# Reading an antibody interface with an ArsR family regulator

The target was an ArsR family transcriptional regulator: MIVFAEAADEPPIDALSELPPSAKLVYKVLEYDAPLTQSQLRDRTRLTKRTTRHALSILADANVVAEEVYPPDARMRQYRPVGGGIDDDPQVG

The starting binder was an antibody Fv: VH: QVQLLESGAVLARPGTSVKISCKASGFKFSIAFMHWVKQRPGQGLEWIGGNDISKGKTMYDPKFQGRVTITADTSTSTVFMELSSLRSEDTAVYYCAREKSGRLSYWGQGTLVTVSS VL: DIQMTQSPSSLSASVGDRVTITCKASQDIDDKLSWYQQKPEKAPKSLIYYADFLADGVPSRFSGSGSGTDYTLTISSLQPEDFATYYCLQLYRYPYTFGGGTKVEIK

The two are predicted to dock like this:
Amino acid sequence: MIVFAEAADEPPIDALSELPPSAKLVYKVLEYDAPLTQSQLRDRTRLTKRTTRHALSILADANVVAEEVYPPDARMRQYRPVGGGIDDDPQVG
Amino acid sequence: QVQLLESGAVLARPGTSVKISCKASGFKFSIAFMHWVKQRPGQGLEWIGGNDISKGKTMYDPKFQGRVTITADTSTSTVFMELSSLRSEDTAVYYCAREKSGRLSYWGQGTLVTVSS
Amino acid sequence: DIQMTQSPSSLSASVGDRVTITCKASQDIDDKLSWYQQKPEKAPKSLIYYADFLADGVPSRFSGSGSGTDYTLTISSLQPEDFATYYCLQLYRYPYTFGGGTKVEIK
Repeated sequence: MIVFAEAADEPPIDALSELPPSAKLVYKVLEYDAPLTQSQLRDRTRLTKRTTRHALSILADANVVAEEVYPPDARMRQYRPVGGGIDDDPQVG
Repeated sequence: QVQLLESGAVLARPGTSVKISCKASGFKFSIAFMHWVKQRPGQGLEWIGGNDISKGKTMYDPKFQGRVTITADTSTSTVFMELSSLRSEDTAVYYCAREKSGRLSYWGQGTLVTVSS
Repeated sequence: DIQMTQSPSSLSASVGDRVTITCKASQDIDDKLSWYQQKPEKAPKSLIYYADFLADGVPSRFSGSGSGTDYTLTISSLQPEDFATYYCLQLYRYPYTFGGGTKVEIK
């Protein structure tokens, strides 16, 4: 019953605070229900295909979402939240 | 800032192998999708294969299956491509690229492999 | 495998012209179509993804459209720096496949 995993890594406040509402919504749904495919995200958020893809692109650029192969069908991708920042290059000023 | 820095040009004999590298920086390598793309002189682009780094899973175009091996080293943020049994038609520029959000968003500078008979 | 048929293979146009390039997929690819620009001896550069999203830093004269199997790249007013070869790529299903390319030459 322990739910430590849902709050293990939180992105910096600046990474999320300037995101458009659709990206914040997608991120929030992923926090609760990840991993999810694009189709599953559309079902939960009621966003269009285009808006879902745009939101995920913004979140990926902000380094707060990871894309991975969807195990039941390797042609599909699923998404989960990750901590902000870059793995091994801290030279960003 | 994302960078993909490929290894230097190679001159090789037919029948030998070559292993080229692509060192990544500026993104989370451990969860990336990395790809290799071939371009023969004066020709178009051709996808060779890719690597889901987080899952350690590789996919290849069947045309290259059996002669190409794509690997990654997360400790050095480097993806590799080894091509064996080299032929003259393997003379090409080889690009590494990072897939993000439905595109190959960042590309290395390309590695020229020349196979001389 | 998904075949990507890109046309024309080459075209000549004047600065200021509207240019269109098409890619046709052998099956529905769910708008998972991207466009790239490549100049001689340079790596390709991403222009468009998900059929109609403009990549960062790409001038607004570039646009993408289409769905299903038929996709189009449009340059609304050709500039001298747009002399290049253009490629589409489907990212719907492995193996990923490029179109054959379109060389755009300035008249």

The site had contrasting patches. A basic target helix carrying K49, R50 and R53 faced the light chain. Acidic target residues D61, E67 and E68, interspersed with nonpolar A60, A66 and V69, faced the heavy chain. Target R75 lay against light-chain CDR-L3, and target R77 met both chains.

Residues are numbered sequentially along each chain, rather than by an antibody convention. Every structure and binding effect described here was computed, not measured.

## Mutant 1

Heavy-chain G26R with light-chain Y50Q was predicted to be highly detrimental to binding. Light-chain Y50, in CDR-L2, had rested against target R53 and hydrogen-bonded to target Q38. Glutamine kept the packing but lost the bond, perhaps for lack of reach. Heavy-chain position 26 only grazed the target before and after. The binder also shifted, making blame hard to assign. The starting design remained the current lead.

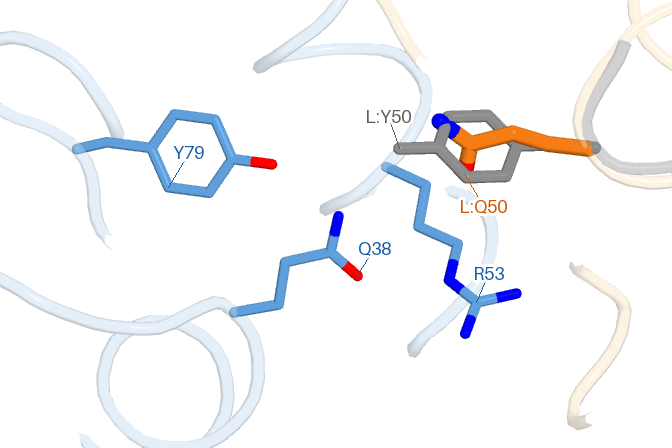
Light-chain Y50Q near target Q38, R53 and Y79, with the old side chain gray, the new one orange and target residues blue. Each close-up shows one of several predicted models, with close polar atoms joined by dashes; the discussion ignores those that don't recur across predictions.

## Mutant 2

Compared with the current lead, the binder carrying heavy-chain F33D and light-chain F53E showed a large loss of predicted affinity. Heavy-chain F33 had covered target E67, E68, V69 and R77, while light-chain F53 had lain against target R50, R53 and H54. The mutant could not be placed reliably, so its contacts were unknown. Losing aromatic surface and bringing aspartate toward target glutamates were plausible costs.

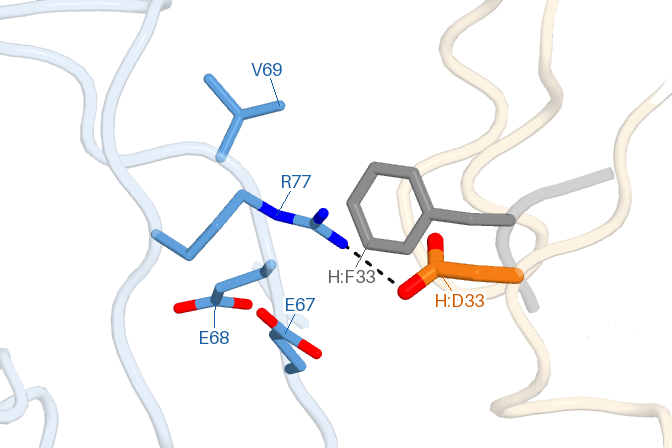
Heavy-chain F33D with target E67, E68, V69 and R77.

## Mutant 3

With heavy-chain S54R and light-chain D30E, affinity was expected to decrease. Light-chain D30, in CDR-L1, had formed salt bridges with target K49 and R53, but glutamate kept only a backbone hydrogen bond to R53. Conserving charge need not conserve geometry. Heavy-chain R54 gained a salt bridge with target E68 but approached target R80, where repulsion may have offset the gain.

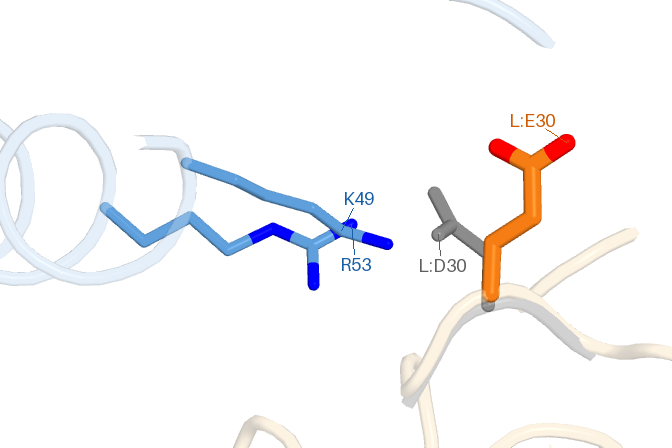
Light-chain D30E beside target K49 and R53.

## Mutant 4

Heavy-chain F33L and K100R together left the binder gripping more tightly in the prediction. In CDR-H3, arginine preserved lysine's packing against target A60 and salt bridge with target D61, and added a hydrogen bond to the A60 backbone. Its broad guanidinium group suits such shared bonding. Leucine retained only the packing against target R77.

Elsewhere, hydrogen bonds appeared from heavy-chain S101 to target E67, and from light-chain K32 and Y92 to target R75. Neither substitution could be credited alone, and both entered the current lead.

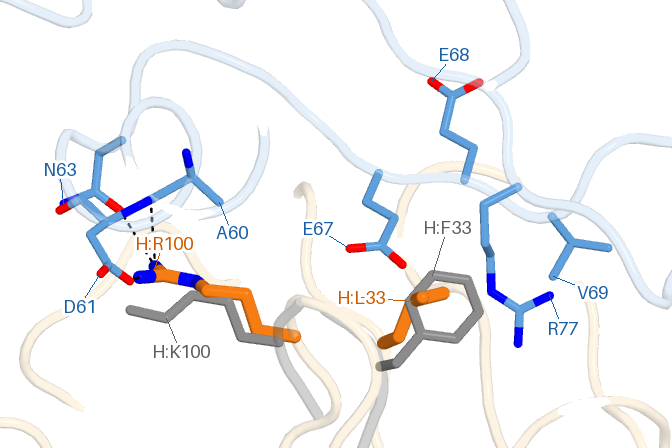
Heavy-chain F33L and K100R among target A60, D61, E67, V69 and R77.

## Mutant 5

For binding, heavy-chain R100F with light-chain R93Y was computed to be detrimental. Phenylalanine lay against target A60 and E67 but could not supply arginine's backbone bond to A60 or salt bridge with target D61. Light-chain Y93 kept contact with target R75 and added A74. The extra packing apparently did not repay the lost polar contacts.

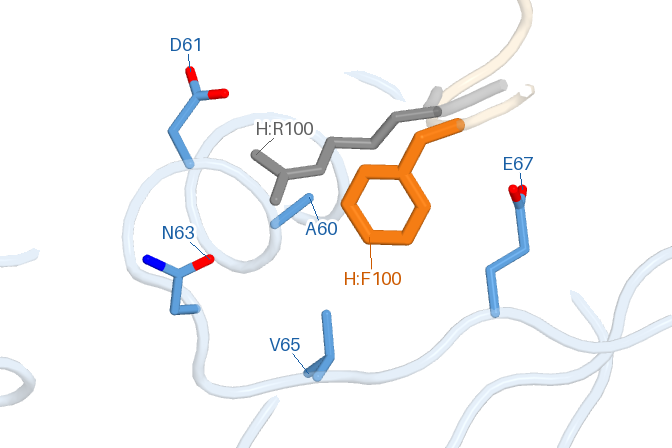
Heavy-chain R100F near target A60, D61 and E67.

## Mutant 6

Relative to the current lead, heavy-chain D52S produced essentially no change in predicted affinity. Serine sat against target V69 as aspartate had, suggesting that this CDR-H2 position did not need a charge. A hydrogen bond from light-chain K32 to the target R75 backbone disappeared without evident cost. The substitution was not kept.

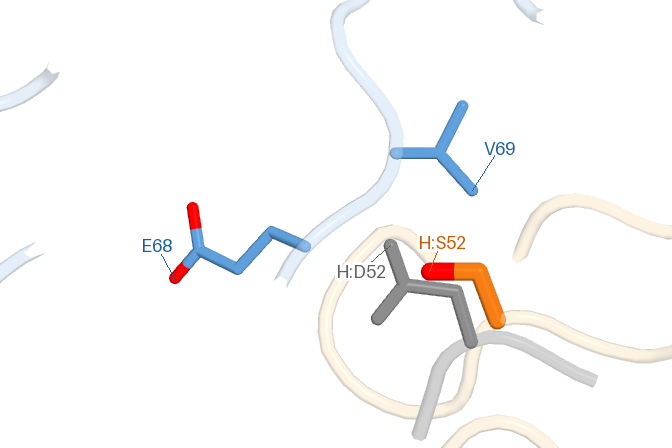
Heavy-chain D52S beside target E68 and V69.

## Mutant 7

Given heavy-chain D52Q and light-chain F53L, affinity was expected to fall sharply. Leucine still touched target R50 but lost the ring's contacts with target R53 and H54. Glutamine added a hydrogen bond to the target V69 backbone. The binder shifted, gaining heavy-chain bonds to target G83 and D87 while losing the bond from light-chain Y92 to target R75. Poorer coverage of the basic helix was one likely cause.

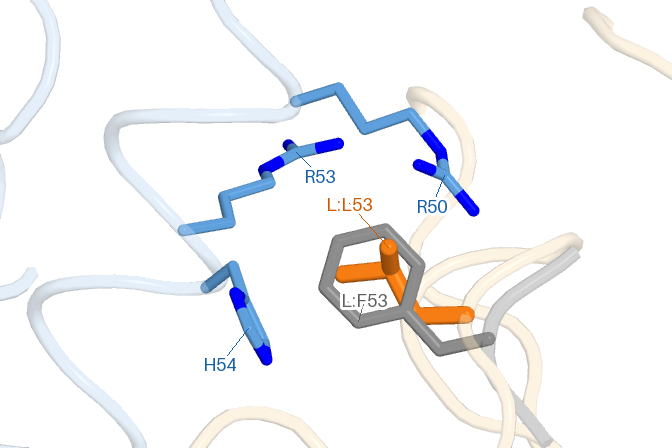
Light-chain F53L with target R50, R53 and H54.

## Mutant 8

Heavy-chain G102Q left the modelled binder holding the target more tightly. Glycine at this CDR-H3 position had made no lasting contact, and glutamine only brushed target E67 and R77. Light-chain Y49 also settled against target S57. These contacts hardly explained the gain, although replacing flexible glycine may have steadied the loop. The substitution joined the current lead.

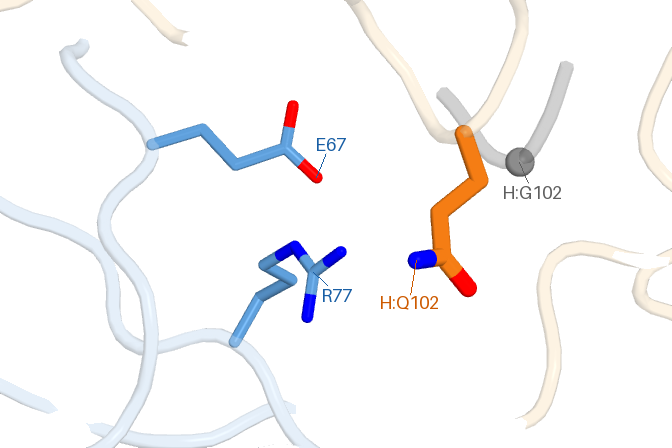
Heavy-chain G102Q near target E67 and R77.

## Mutant 9

Heavy-chain L33A was predicted to be neutral for binding. In the current lead, this CDR-H1 leucine only skimmed target E67, V69 and R77, and alanine made no persistent contact. Bulk here therefore seemed dispensable, but leucine was retained.

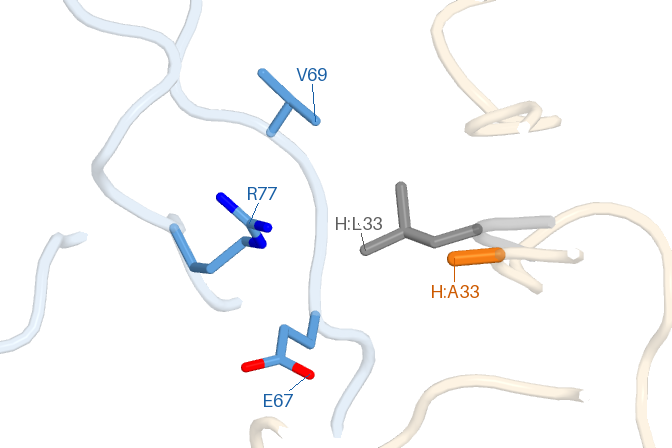
Heavy-chain L33A with target E67, V69 and R77.

## Mutant 10

Against the current lead, the binder carrying heavy-chain K55Q and light-chain R93Q showed a gain in predicted affinity. Heavy-chain K55 had formed a salt bridge with target E68 but also sat near positively charged target R80. Glutamine exchanged that arrangement for a hydrogen bond to the target V69 backbone. Light-chain Q93 lay against target R75 as arginine had. Removing positive charge near target arginines may have helped at either position, and both substitutions were carried forward.

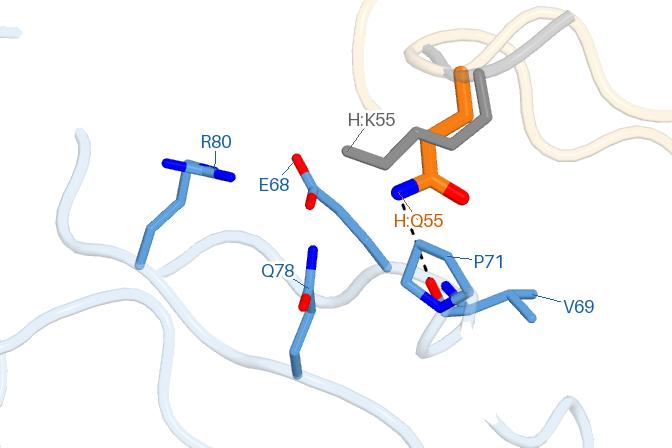
Heavy-chain K55Q near target E68, V69 and R80.

## Mutant 11

With heavy-chain I31D and K57I, affinity was expected to hold about steady. Aspartate kept isoleucine's contact with target A66 and traded packing against target V82 for a salt bridge with target R80, possibly an even exchange. Heavy-chain position 57 had no stable target contact in either form. Neither substitution was adopted.

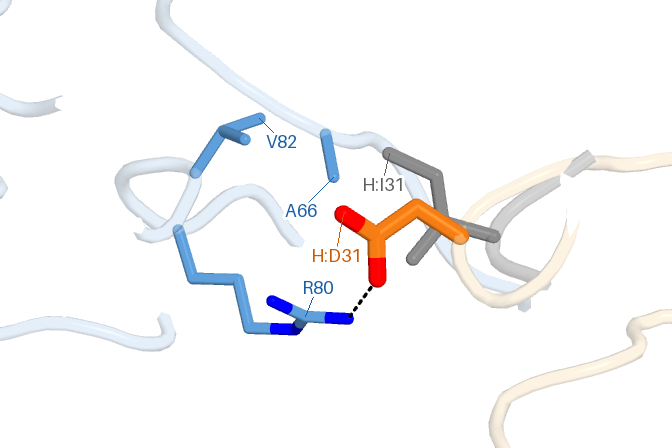
Heavy-chain I31D with target A66, R80 and V82.

## Mutant 12

Heavy-chain I31D with light-chain Y96F left predicted binding about as tight as before. Aspartate again lost target V82, this time without gaining a salt bridge. Phenylalanine lacked the hydroxyl for tyrosine's hydrogen bond to target R77. That bond may have been dispensable, or new packing of heavy-chain L33 against target E68 and R77 may have compensated. The current lead stood.

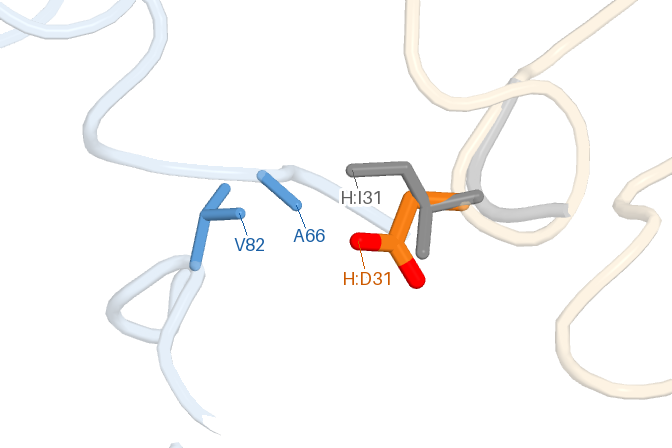
Heavy-chain I31D beside target A66 and V82.

## Mutant 13

For target binding, heavy-chain L104F was computed to be neutral. Neither side chain at this CDR-H3 position consistently reached the target. Elsewhere, heavy-chain Q55 gained packing against target E68, and light-chain Y94 lost its hydrogen bond to target R77. The substitution was set aside.

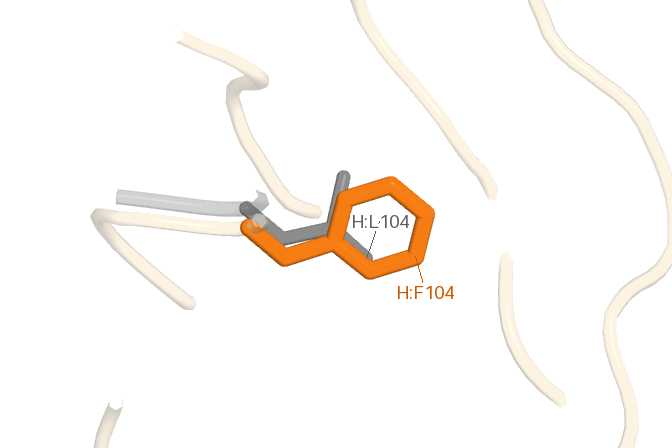
Heavy-chain L104F, with no target residue close enough to draw.

## Mutant 14

Compared with the current lead, the binder with heavy-chain L33F and light-chain Y49W lost predicted affinity. Phenylalanine recovered its original contacts with target E67, E68, V69 and R77. Tryptophan, in the light-chain framework, lost tyrosine's hydrogen bond to target S57, and light-chain Y94 lost its contacts with target A74 and R77. Either larger side chain could have disturbed the fit.

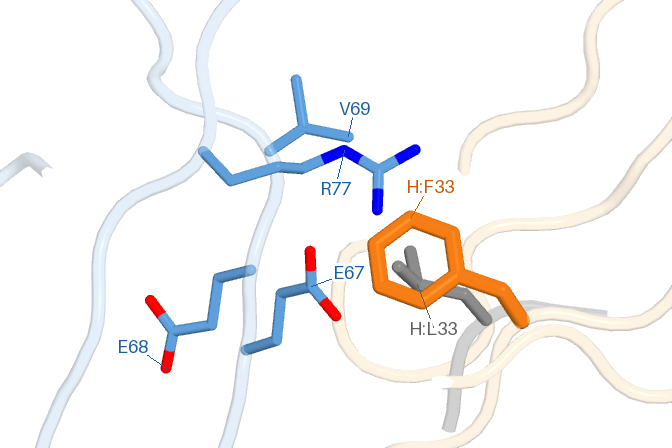
Heavy-chain L33F among target E67, E68, V69 and R77.

## Mutant 15

With heavy-chain R100F and light-chain Y50V, affinity was expected to drop steeply. Phenylalanine touched target A60 and D61 but could not form the salt bridge. Valine stayed against target R53 without tyrosine's hydrogen bond to target Q38, and light-chain Y94 lost its packing against target A74. Nonpolar contact seemed a poor replacement for side chains that both packed and bonded.

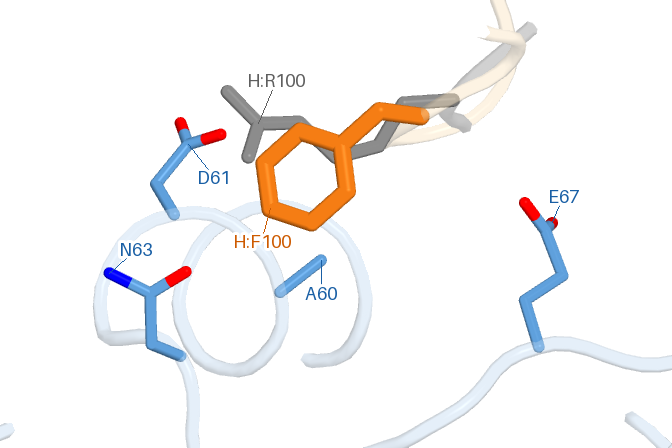
Heavy-chain R100F with target A60, D61, N63 and E67.

## Mutant 16

Light-chain Y50S and F53R left the modelled binder holding on far less tightly. Serine lost the bond to target Q38 and scarcely reached target R53. Arginine packed against and hydrogen-bonded to target H54, but gave up the ring's wider coverage and placed positive charge beside target R50. Lost packing and repulsion probably compounded each other.

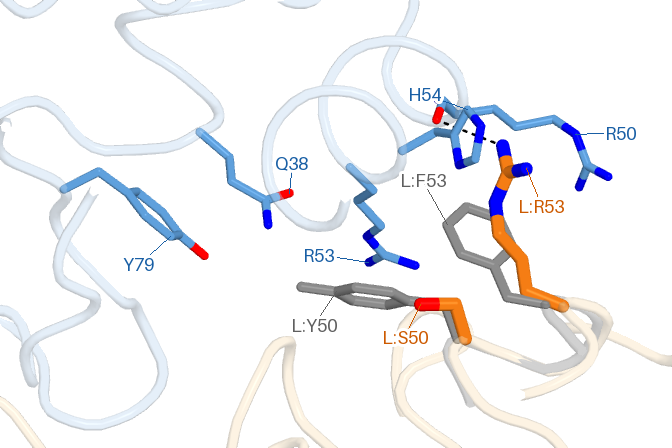
Light-chain Y50S and F53R near target Q38, R50, R53 and H54.

## Mutant 17

Heavy-chain G26E with light-chain D31N was predicted to be neutral for binding. Glycine had grazed target I86, and glutamate merely brushed the target's terminal Q91, V92 and G93. Light-chain D31 had already lost its starting salt bridge with target K49 and, like asparagine, only skimmed target R53. Both positions appeared peripheral, and neither substitution was kept.

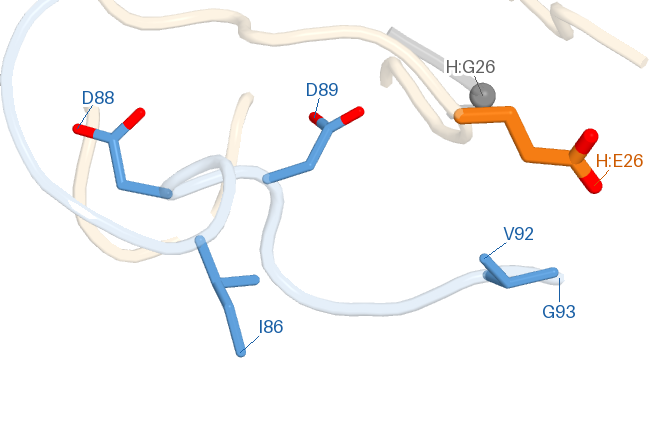
Heavy-chain G26E near target I86, V92 and G93.

## What this target wants from a binder

The best design was mutant 10, which carried heavy-chain F33L, K55Q, K100R and G102Q with light-chain R93Q. Its interface was confidently modelled, and its predicted binding was far better than that of the starting design.

Its sequence was: VH: QVQLLESGAVLARPGTSVKISCKASGFKFSIALMHWVKQRPGQGLEWIGGNDISQGKTMYDPKFQGRVTITADTSTSTVFMELSSLRSEDTAVYYCARERSQRLSYWGQGTLVTVSS VL: DIQMTQSPSSLSASVGDRVTITCKASQDIDDKLSWYQQKPEKAPKSLIYYADFLADGVPSRFSGSGSGTDYTLTISSLQPEDFATYYCLQLYQYPYTFGGGTKVEIK

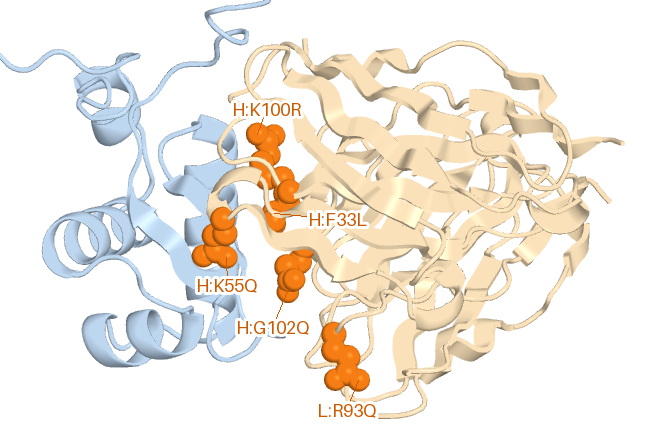
The final complex, with the target pale blue, the binder pale orange and side chains that differ from the start as orange spheres.

Along the basic helix, the predictions favored aromatic rings flanked by acids. Light-chain Y50 and F53 covered target R50, R53 and H54, while light-chain D30 and D52 supplied salt bridges. Light-chain Y49 and Y50 added hydrogen bonds to target S57 and Q38, respectively. Every mutant replacing light-chain Y50 or F53 fared far worse, although each carried a second substitution.

On the heavy chain, the predictions favored arginine at 100 against target A60 and D61, neutral glutamine at 55 by the target V69 backbone, and glutamine over glycine at 102, the only gain isolated by a single substitution. Heavy-chain positions 33 and 52 tolerated small side chains. Target R77 was held by heavy-chain E99 and light-chain Y94 and Y96, though either tyrosine's bond could be lost without clear cost. Target R75 lay against uncharged light-chain Y92 and Q93.

With the caution that paired substitutions deserve, the predictions argued against removing the CDR-L2 rings, lengthening light-chain D30, enlarging light-chain Y49, making heavy-chain position 100 nonpolar, or placing positive charge beside target R50 or R80.